# Mutating a nanobody against polyhydroxyalkanoic acid synthase

The target was a protein from Betaproteobacteria annotated as polyhydroxyalkanoic acid synthase, and the sequence used may represent a single domain. The site lay mostly on two helical stretches, with a strand and neighbouring loop residues completing the surface.

Target sequence: MSIQIRHSHNKSQEEARKLAEQVAEQMKNEFAMEYRWDGDVLNFQRPGVSGQLMLPPGEVVMDVKLGFLLSAMKPRIEGEVRKFLTQQFG

Starting nanobody (VHH) sequence: QVQLQESGGGLVQAGGSLRLSCAAAGRTSSLDVVGWFRQAPGKEREFVGTMVLDDGTTYYADSVKGRFIISRDNAKNTVYLQMNSLKPEDTAVYYCAAFRLFRRSGEPLEYWGQGTQVTVSS

Folding the sequences together gives this model.
């Protein structure tokens, strides 16, 4: 099961990368989500959840894949991810 | 800490029924989801079904839809798996598992029981 979120922003690419890492830190602190940059793509993972955060110009795009156990929580997880993106990117 | 214990497994003839229990002890109020998995010899553990503890919503694997029902008794902190119309291919060790969405200091994100054997004879 997957979630895709696109969020527009007016930040420079340098600012967007910094904000993306702040989102990743929130996910680490709140959900125990580990993350690693691979070039300009941020990969994240924990048991039952994985995904990528990408930074096309003027946007942040998140793809999140849920394992079967957490699939039932999809609306809750999507809501939390949207909250983190709004908190950082506006 | 949360401890999960499955019970209710056993030998049953094809077409029969069995009810498994997953009793939870400890700090269960922070759990978000309880689920059932099974593992047959030589196979990977597979998903059976799950219940969202907040609102009771359930989801099932296609192989068990219409035959298995997850329910709960909040007073006993117990989740049940009612297995009906059992088939030999349902033979497996059944595990209950619970997941926490939010990190809690010093606590794991997932908990597993030790499993209970279900054997369905033809």
């Amino acid at each position: 099961m997957s979630i895709q979120i696109r969020h527009s922003h007016n930040k420079s690419q340098e600012e967007a990368r910094k904000l993306a890492e702040q989102v990743a830190e929130q996910m680490k602190n709140e959900f125990a989500m580990e993350y690693r940059w691979d070039g300009d793509v941020l990969n994240f993972q924990r048991p039952g959840v994985s995904g990528q955060l990408m930074l096309p110009p003027g946007e942040v795009v998140m793809d999140v894949k849920l394992g079967f156990l957490l699939s039932a929580m999809k609306p809750r997880i999507e809501g939390e991810v949207r909250k983190f993106l709004t908190q950082q990117f506006g | 800490q949360v401890q999960l214990q499955e019970s209710g497994g056993g030998l049953v003839q094809a077409g029969g029924s069995l009810r498994l229990s997953c009793a939870a002890a400890g700090r269960t109020s922070s759990l978000d989801v309880v689920g059932w998995f099974r593992q047959a010899p030589g196979k990977e553990r597979e998903f059976v079904g799950t219940m969202v503890l907040d609102d009771g919503t359930t989801y099932y694997a296609d192989s068990v839809k219409g035959r298995f029902i997850i329910s709960r008794d909040n007073a006993k902190n117990t989740v049940y798996l009612q297995m009906n119309s059992l088939k030999p291919e349902d033979t497996a060790v059944y595990y209950c598992a619970a997941f926490r969405l939010f990190r809690r200091s010093g606590e794991p994100l997932e908990y597993w029981g030790q499993g209970t054997q279900v054997t369905v004879s033809s």

One target helix presented F68, L69, L70, A72 and M73, followed by the charged R76. Nearby lay target R46, P47 and G48, and the segment from K28 to A32. The starting binder met the F68 helix with its framework and all three binding loops (CDR1, CDR2 and CDR3), and CDR3 also reached the other two regions.

All structures and effects described here were computed from models of the interface, and none was measured in the laboratory. A script chose the mutations and applied them to the running best, the most favorable design up to that point.

## The rim of the site

The first candidate combined V34M in CDR1 with Y59G in CDR2. Binder V34 had no consistent contact with the target, and Y59 only grazed target A72. Predicted binding was improved, and both mutations were carried forward. M34 brushed target L69, while G59 made no lasting contact. Elsewhere, binder T50 settled against target L69, and binder F99 and L109 against P47, although binder R103 lost its hydrogen bond to the target K28 backbone. The binder may have seated itself better, but neither mutation could be credited alone.

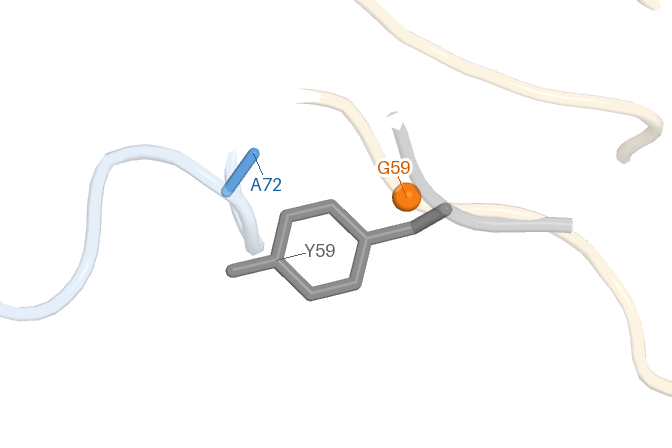
Binder mutation Y59G is shown beside target A72, with the old side chain in gray, the new residue in orange and the target in blue. The close-ups each come from a single predicted structure, whose polar contacts are dashed; some don't hold up in repeat predictions, and the text doesn't count them.

Next came F102Y in CDR3, where the phenylalanine lay against target F31 and R76. The modelled interaction got stronger, and this candidate became the running best. Y102 kept the contact with F31 and touched target E30 in place of R76. A side chain with a polar tip probably suited this spot, where charged residues flanked the target's aromatic ring.

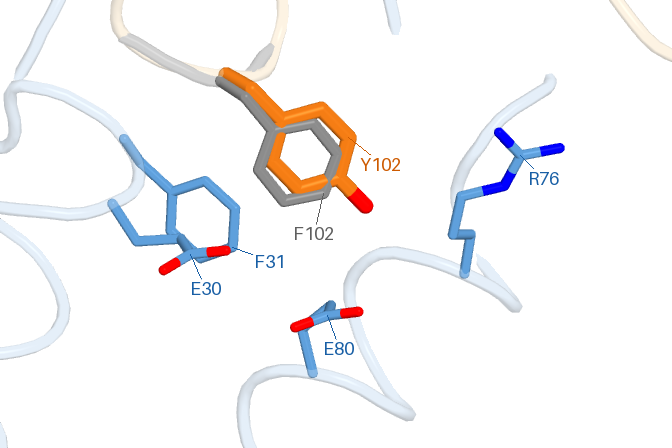
Binder mutation F102Y is shown with target E30, F31, R76 and E80.

## Around target L69 and P47

F99L replaced a CDR3 ring that rested on target P47, L69 and L70. The mutation was predicted to be advantageous and was kept. Leucine reached the same residues, and binder F37 gained contact with target F68, while binder D32 and L101 let go of target M73 and I77, respectively. A smaller hydrophobic side chain may have filled the space with less crowding, letting the framework approach the helix.

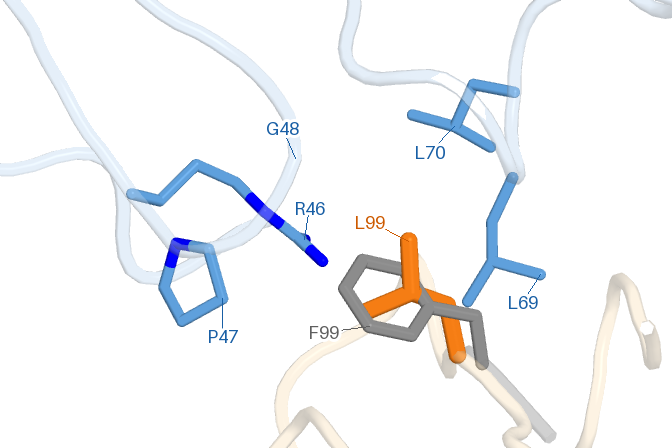
Binder mutation F99L is shown among target R46, P47, G48, L69 and L70.

That leucine, with its contacts to target P47, L69 and L70, was then exchanged for its isomer in L99I. Predicted binding was essentially unchanged, so the running best retained L99. Isoleucine held on to L69 and L70 but not P47, suggesting that size and hydrophobicity mattered more here than where the side chain branched.

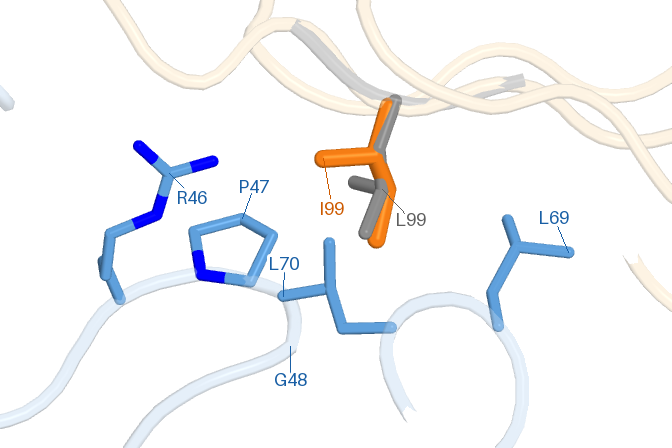
Binder mutation L99I is shown among target R46, P47, G48, L69 and L70.

In CDR2, T50W altered a threonine that both leaned on target L69 and hydrogen-bonded to its backbone. The modelled interaction got weaker, and the candidate was set aside. Tryptophan lay on target A72 instead. Binder V33 also lost touch with target L70, and the salt bridge between binder D55 and target R76 disappeared. The large ring probably could not sit where the short threonine had offered its hydroxyl to the backbone.

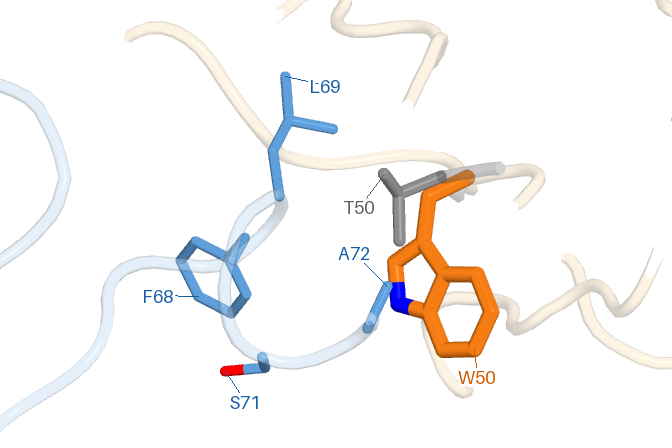
Binder mutation T50W is shown with target F68, L69, S71 and A72.

Another candidate paired the reversion M34V with L109Q in CDR3. Binder M34 had only brushed target L69, whereas L109 lay across target A32, R46 and P47. The pair was predicted to be tolerated but brought no gain, and it was not adopted. V34 and Q109 made the same contacts as the residues they replaced, though binder R103 lost a hydrogen bond to the target N29 backbone. Unless the two effects cancelled, neither methionine nor leucine was essential, and glutamine's methylene groups may have supplied similar packing.

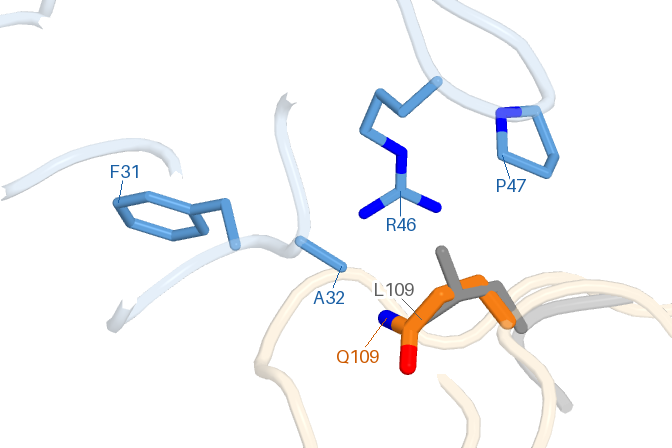
Binder mutation L109Q is shown with target F31, A32, R46 and P47.

## The helix face from L69 to M73

A98V and L101D were introduced together in CDR3. Binder A98 lightly touched target L69, while L101 nestled against target L70 and M73 and made a backbone hydrogen bond to R46. Predicted binding was greatly reduced, and the running best stood. The binder shifted on the target, with V98 still only grazing L69 and D101 finding no stable partner. Binder V33 moved off L69 and L70 onto A72, binder F47 left target F68, and Y102 picked up a backbone hydrogen bond to R46. Placing a charge against a hydrophobic patch was a likely cause, but this candidate could not separate the two mutations.

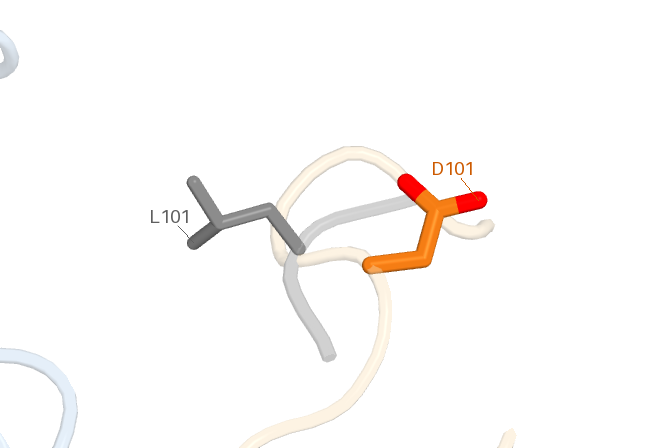
Binder mutation L101D is shown with the old binder laid onto the new pose.

T57V swapped a hydroxyl for a methyl group at a CDR2 position that just reached target A72. The modelled interaction stayed about as strong, and threonine was retained. Valine made the same glancing contact, so the hydroxyl apparently contributed little.

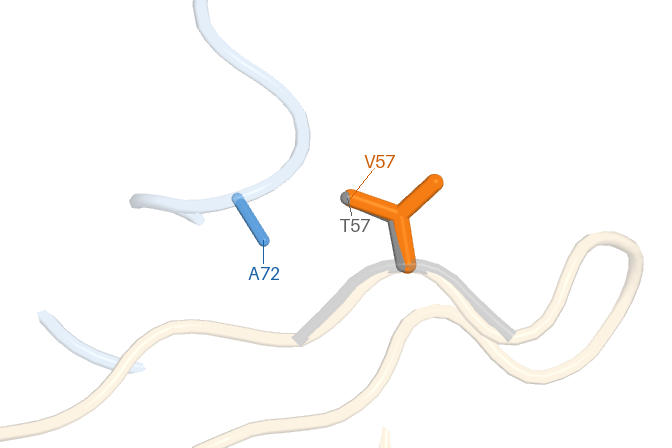
Binder mutation T57V is shown beside target A72.

T50E returned to the threonine that contacted target L69 and hydrogen-bonded to its backbone. This mutation was predicted to be damaging and was dropped. Glutamate touched L69 and A72, but its hydrogen bond went to the A72 backbone. Binder V33, F37 and L99 lost their respective contacts with target L70, F68 and P47, and new contacts for D32, L101 and Y102 did not compensate. As with tryptophan, a longer side chain seemed to disturb the neighbouring fit, even though this one found a hydrogen bond of its own.

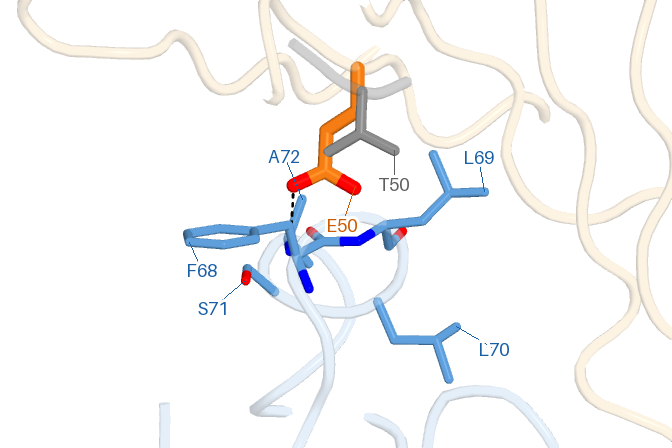
Binder mutation T50E is shown with target F68, L69, L70, S71 and A72.

The next candidate carried L99W and R103M. Binder L99 sat against target P47, L69 and L70, while R103 rested on target A32 and formed hydrogen bonds with the backbones of N29 and E30. The modelled interaction got much weaker, and neither mutation was kept. W99 retained leucine's partners and added G48, but binder F37 parted from target F68. M103 preserved the A32 contact and the backbone-to-backbone bond with E30, losing the bond to N29. Crowding at position 99 would agree with the earlier preference for leucine over phenylalanine, although removing the arginine may also have contributed.

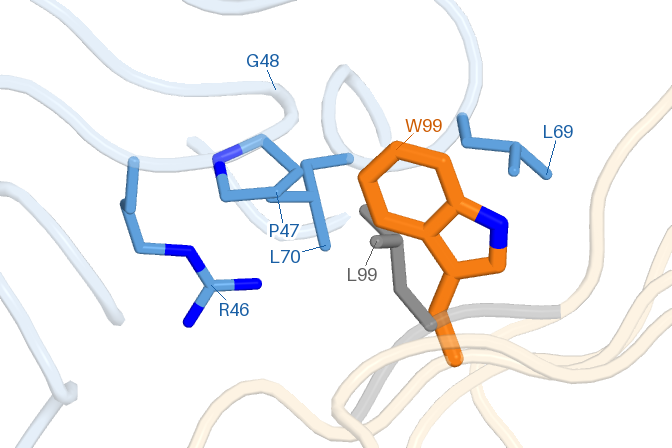
Binder mutation L99W is shown among target R46, P47, G48, L69 and L70.

In CDR1, V33A shortened a side chain that fitted against target L69, L70 and M73. Predicted binding was reduced, so valine stayed. Alanine only skimmed L69 and L70 and no longer reached M73, and binder L99 lost contact with target P47. Valine's methyl groups had probably filled space against the helix that alanine left open.

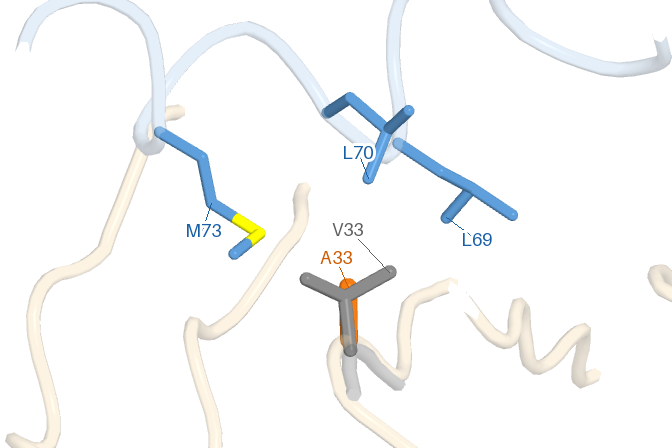
Binder mutation V33A is shown with target L69, L70 and M73.

## Target R46 and the A72–R76 flank

R100G removed the side chain of a CDR3 residue that made a backbone hydrogen bond to target R46. The mutation was predicted to be tolerated, without displacing the running best. Glycine made the same bond, although binder L99 lost contact with target L69, and L109 with A32 and R46. Because a main-chain hydrogen bond needs no particular side chain, the arginine was probably dispensable for this role.

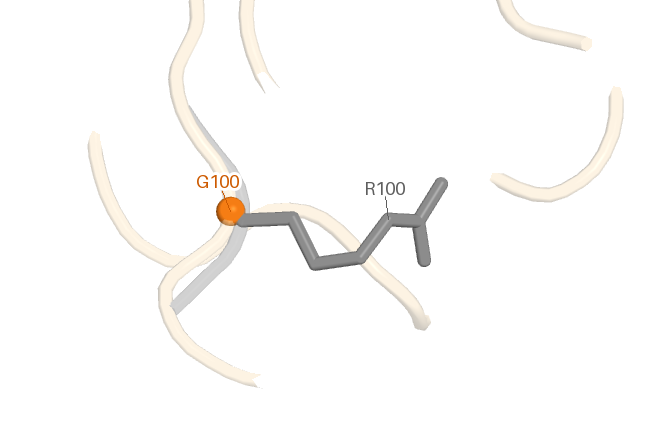
Binder mutation R100G is shown in close-up.

With T57W, the threonine that grazed target A72 became a tryptophan. Predicted binding was sharply reduced, and the candidate was discarded. W57 made fuller contact with A72, and some contacts appeared elsewhere. However, binder F37 separated from target F68, D55 lost its salt bridge to R76, and R103 lost its bond to the N29 backbone. Since the similarly sized valine had been tolerated in place of threonine, bulk was the likely problem, perhaps because it levered other parts of the binder out of place.

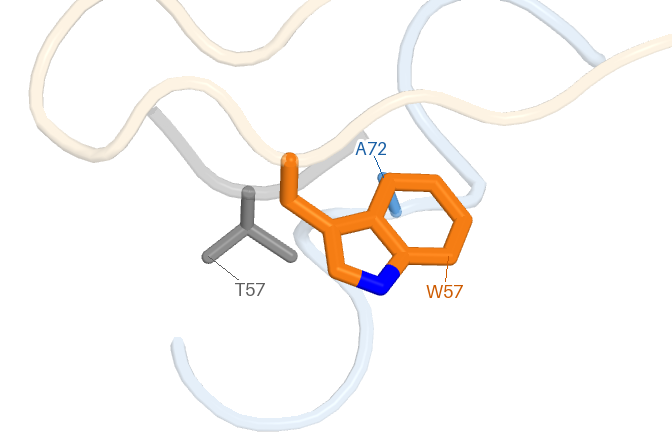
Binder mutation T57W is shown beside target A72.

D54S changed a CDR2 aspartate that formed a salt bridge with target R76. There was no appreciable change in predicted binding, and D54 remained. Serine made only faint contact with R76. The neighbouring binder D55 also paired with that arginine, which may have made the charge at position 54 redundant.

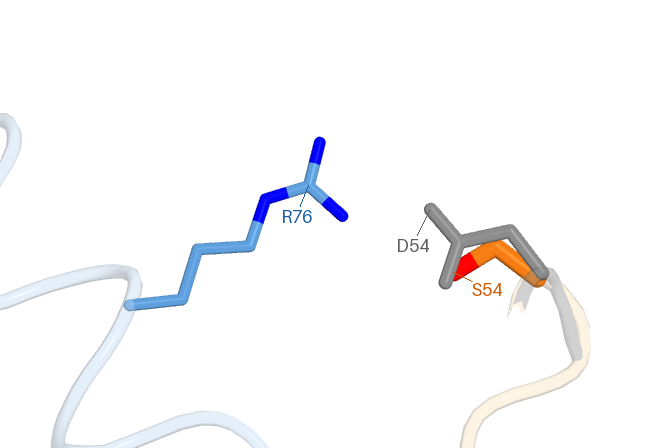
Binder mutation D54S is shown beside target R76.

## The surface beneath CDR3

Y102N replaced the tyrosine that lay on target F31. The modelled interaction held roughly steady, and the running best kept tyrosine. Asparagine only brushed E30 and F31, while binder R103 gained contact with F31 and lost its bond to the N29 backbone. Tyrosine had outperformed phenylalanine and asparagine matched tyrosine, so polarity may have mattered more here than an aromatic ring.

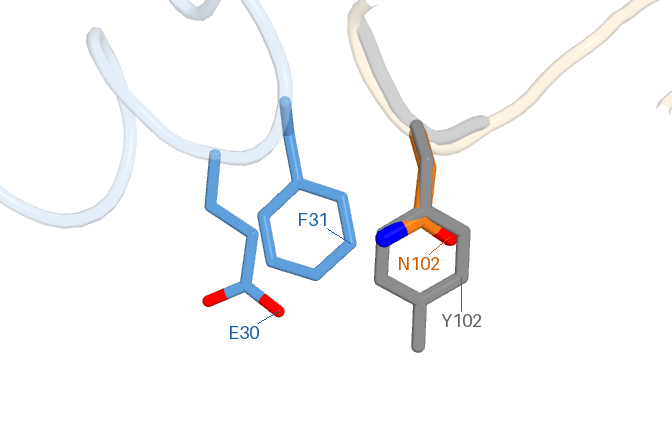
Binder mutation Y102N is shown with target E30 and F31.

L101D was then made alone, at the leucine that contacted target L70 and M73 and formed a backbone hydrogen bond to R46. It was predicted to be severely damaging and was rejected. Aspartate again had no consistent contact. Binder R100 also lost its bond to R46, L99 left P47, and R103 lost its bond to N29, with a new backbone bond from Y102 to R46 failing to make up the difference. This mutation was therefore sufficient for a large predicted loss without A98V. Burying a carboxylate against leucine and methionine is costly, and avoiding that burial probably unsettled the loop.

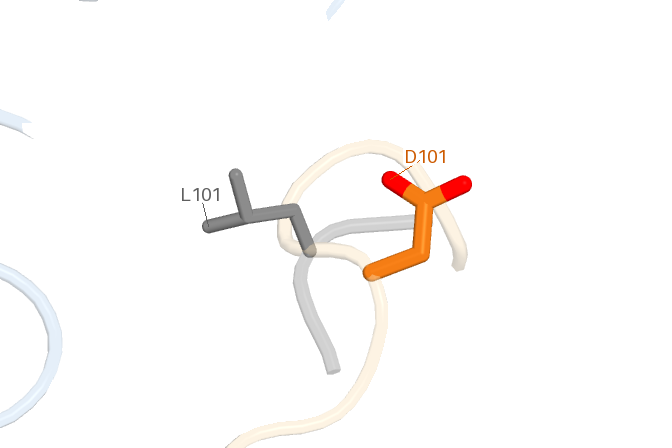
Binder mutation L101D, made alone, is shown with the old binder laid onto the new pose.

A97Y and L109W altered opposite ends of CDR3. Binder A97 had just reached target L69, and L109 covered target A32, R46 and P47. Together they made the modelled interaction far weaker, and neither was carried forward. Y97 pressed on L69, and W109 added F31 to leucine's partners, but binder V33, F37 and L99 lost target L70, F68 and P47, respectively. One or both rings may have gained local contact at the expense of the surrounding fit, though their effects could not be separated.

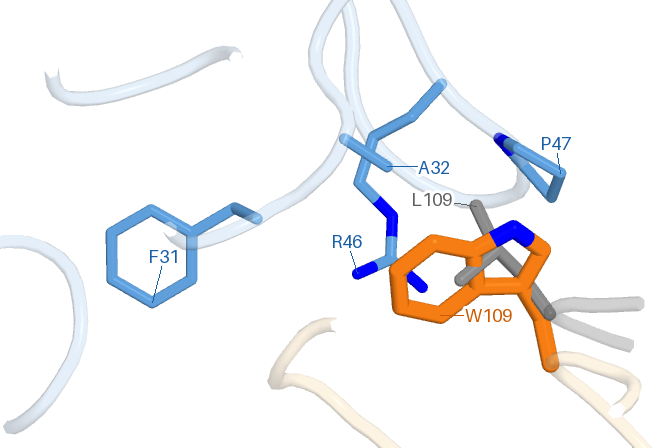
Binder mutation L109W is shown with target F31, A32, R46 and P47.

## The whole interface

The best design overall carried V34M, Y59G, F99L and F102Y. Its predicted binding was much improved over the starting nanobody, and its interface was modelled with confidence.

Final nanobody sequence: QVQLQESGGGLVQAGGSLRLSCAAAGRTSSLDVMGWFRQAPGKEREFVGTMVLDDGTTGYADSVKGRFIISRDNAKNTVYLQMNSLKPEDTAVYYCAALRLYRRSGEPLEYWGQGTQVTVSS

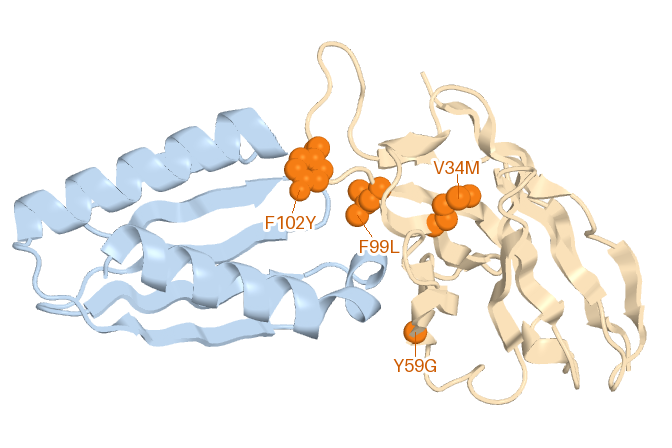
The final complex is shown with the target in pale blue, the binder in pale orange and the side chains that differ from the start as orange spheres.

The predictions favored closely fitted hydrophobic side chains over target L69, L70 and M73: valine at binder position 33, leucine or isoleucine at 99, and leucine at 101. Binder F37, F47 and V52 covered more of that helix but were never varied. At binder position 50, the preferred residue was the small threonine, hydrogen-bonded to the target L69 backbone.

Around this core, binder positions 100 and 101 made backbone hydrogen bonds to target R46, and position 103 to E30, while D54 and D55 paired with target R76. The models favored a polar group at binder position 102 and tolerated serine at 54, valine at 57, glycine at 100 and, alongside M34V, glutamine at 109.

The predictions disfavored a negative charge at binder position 101, a smaller side chain at 33, longer ones at 50 and a bulky ring at 57. Large aromatics at 97, 99 and 109 also appeared in damaging pairs, although only at 99 did a single mutation support the preference for less bulk. Across these models, extra contact from one large side chain was repeatedly worth less than preserving the fit of its neighbours.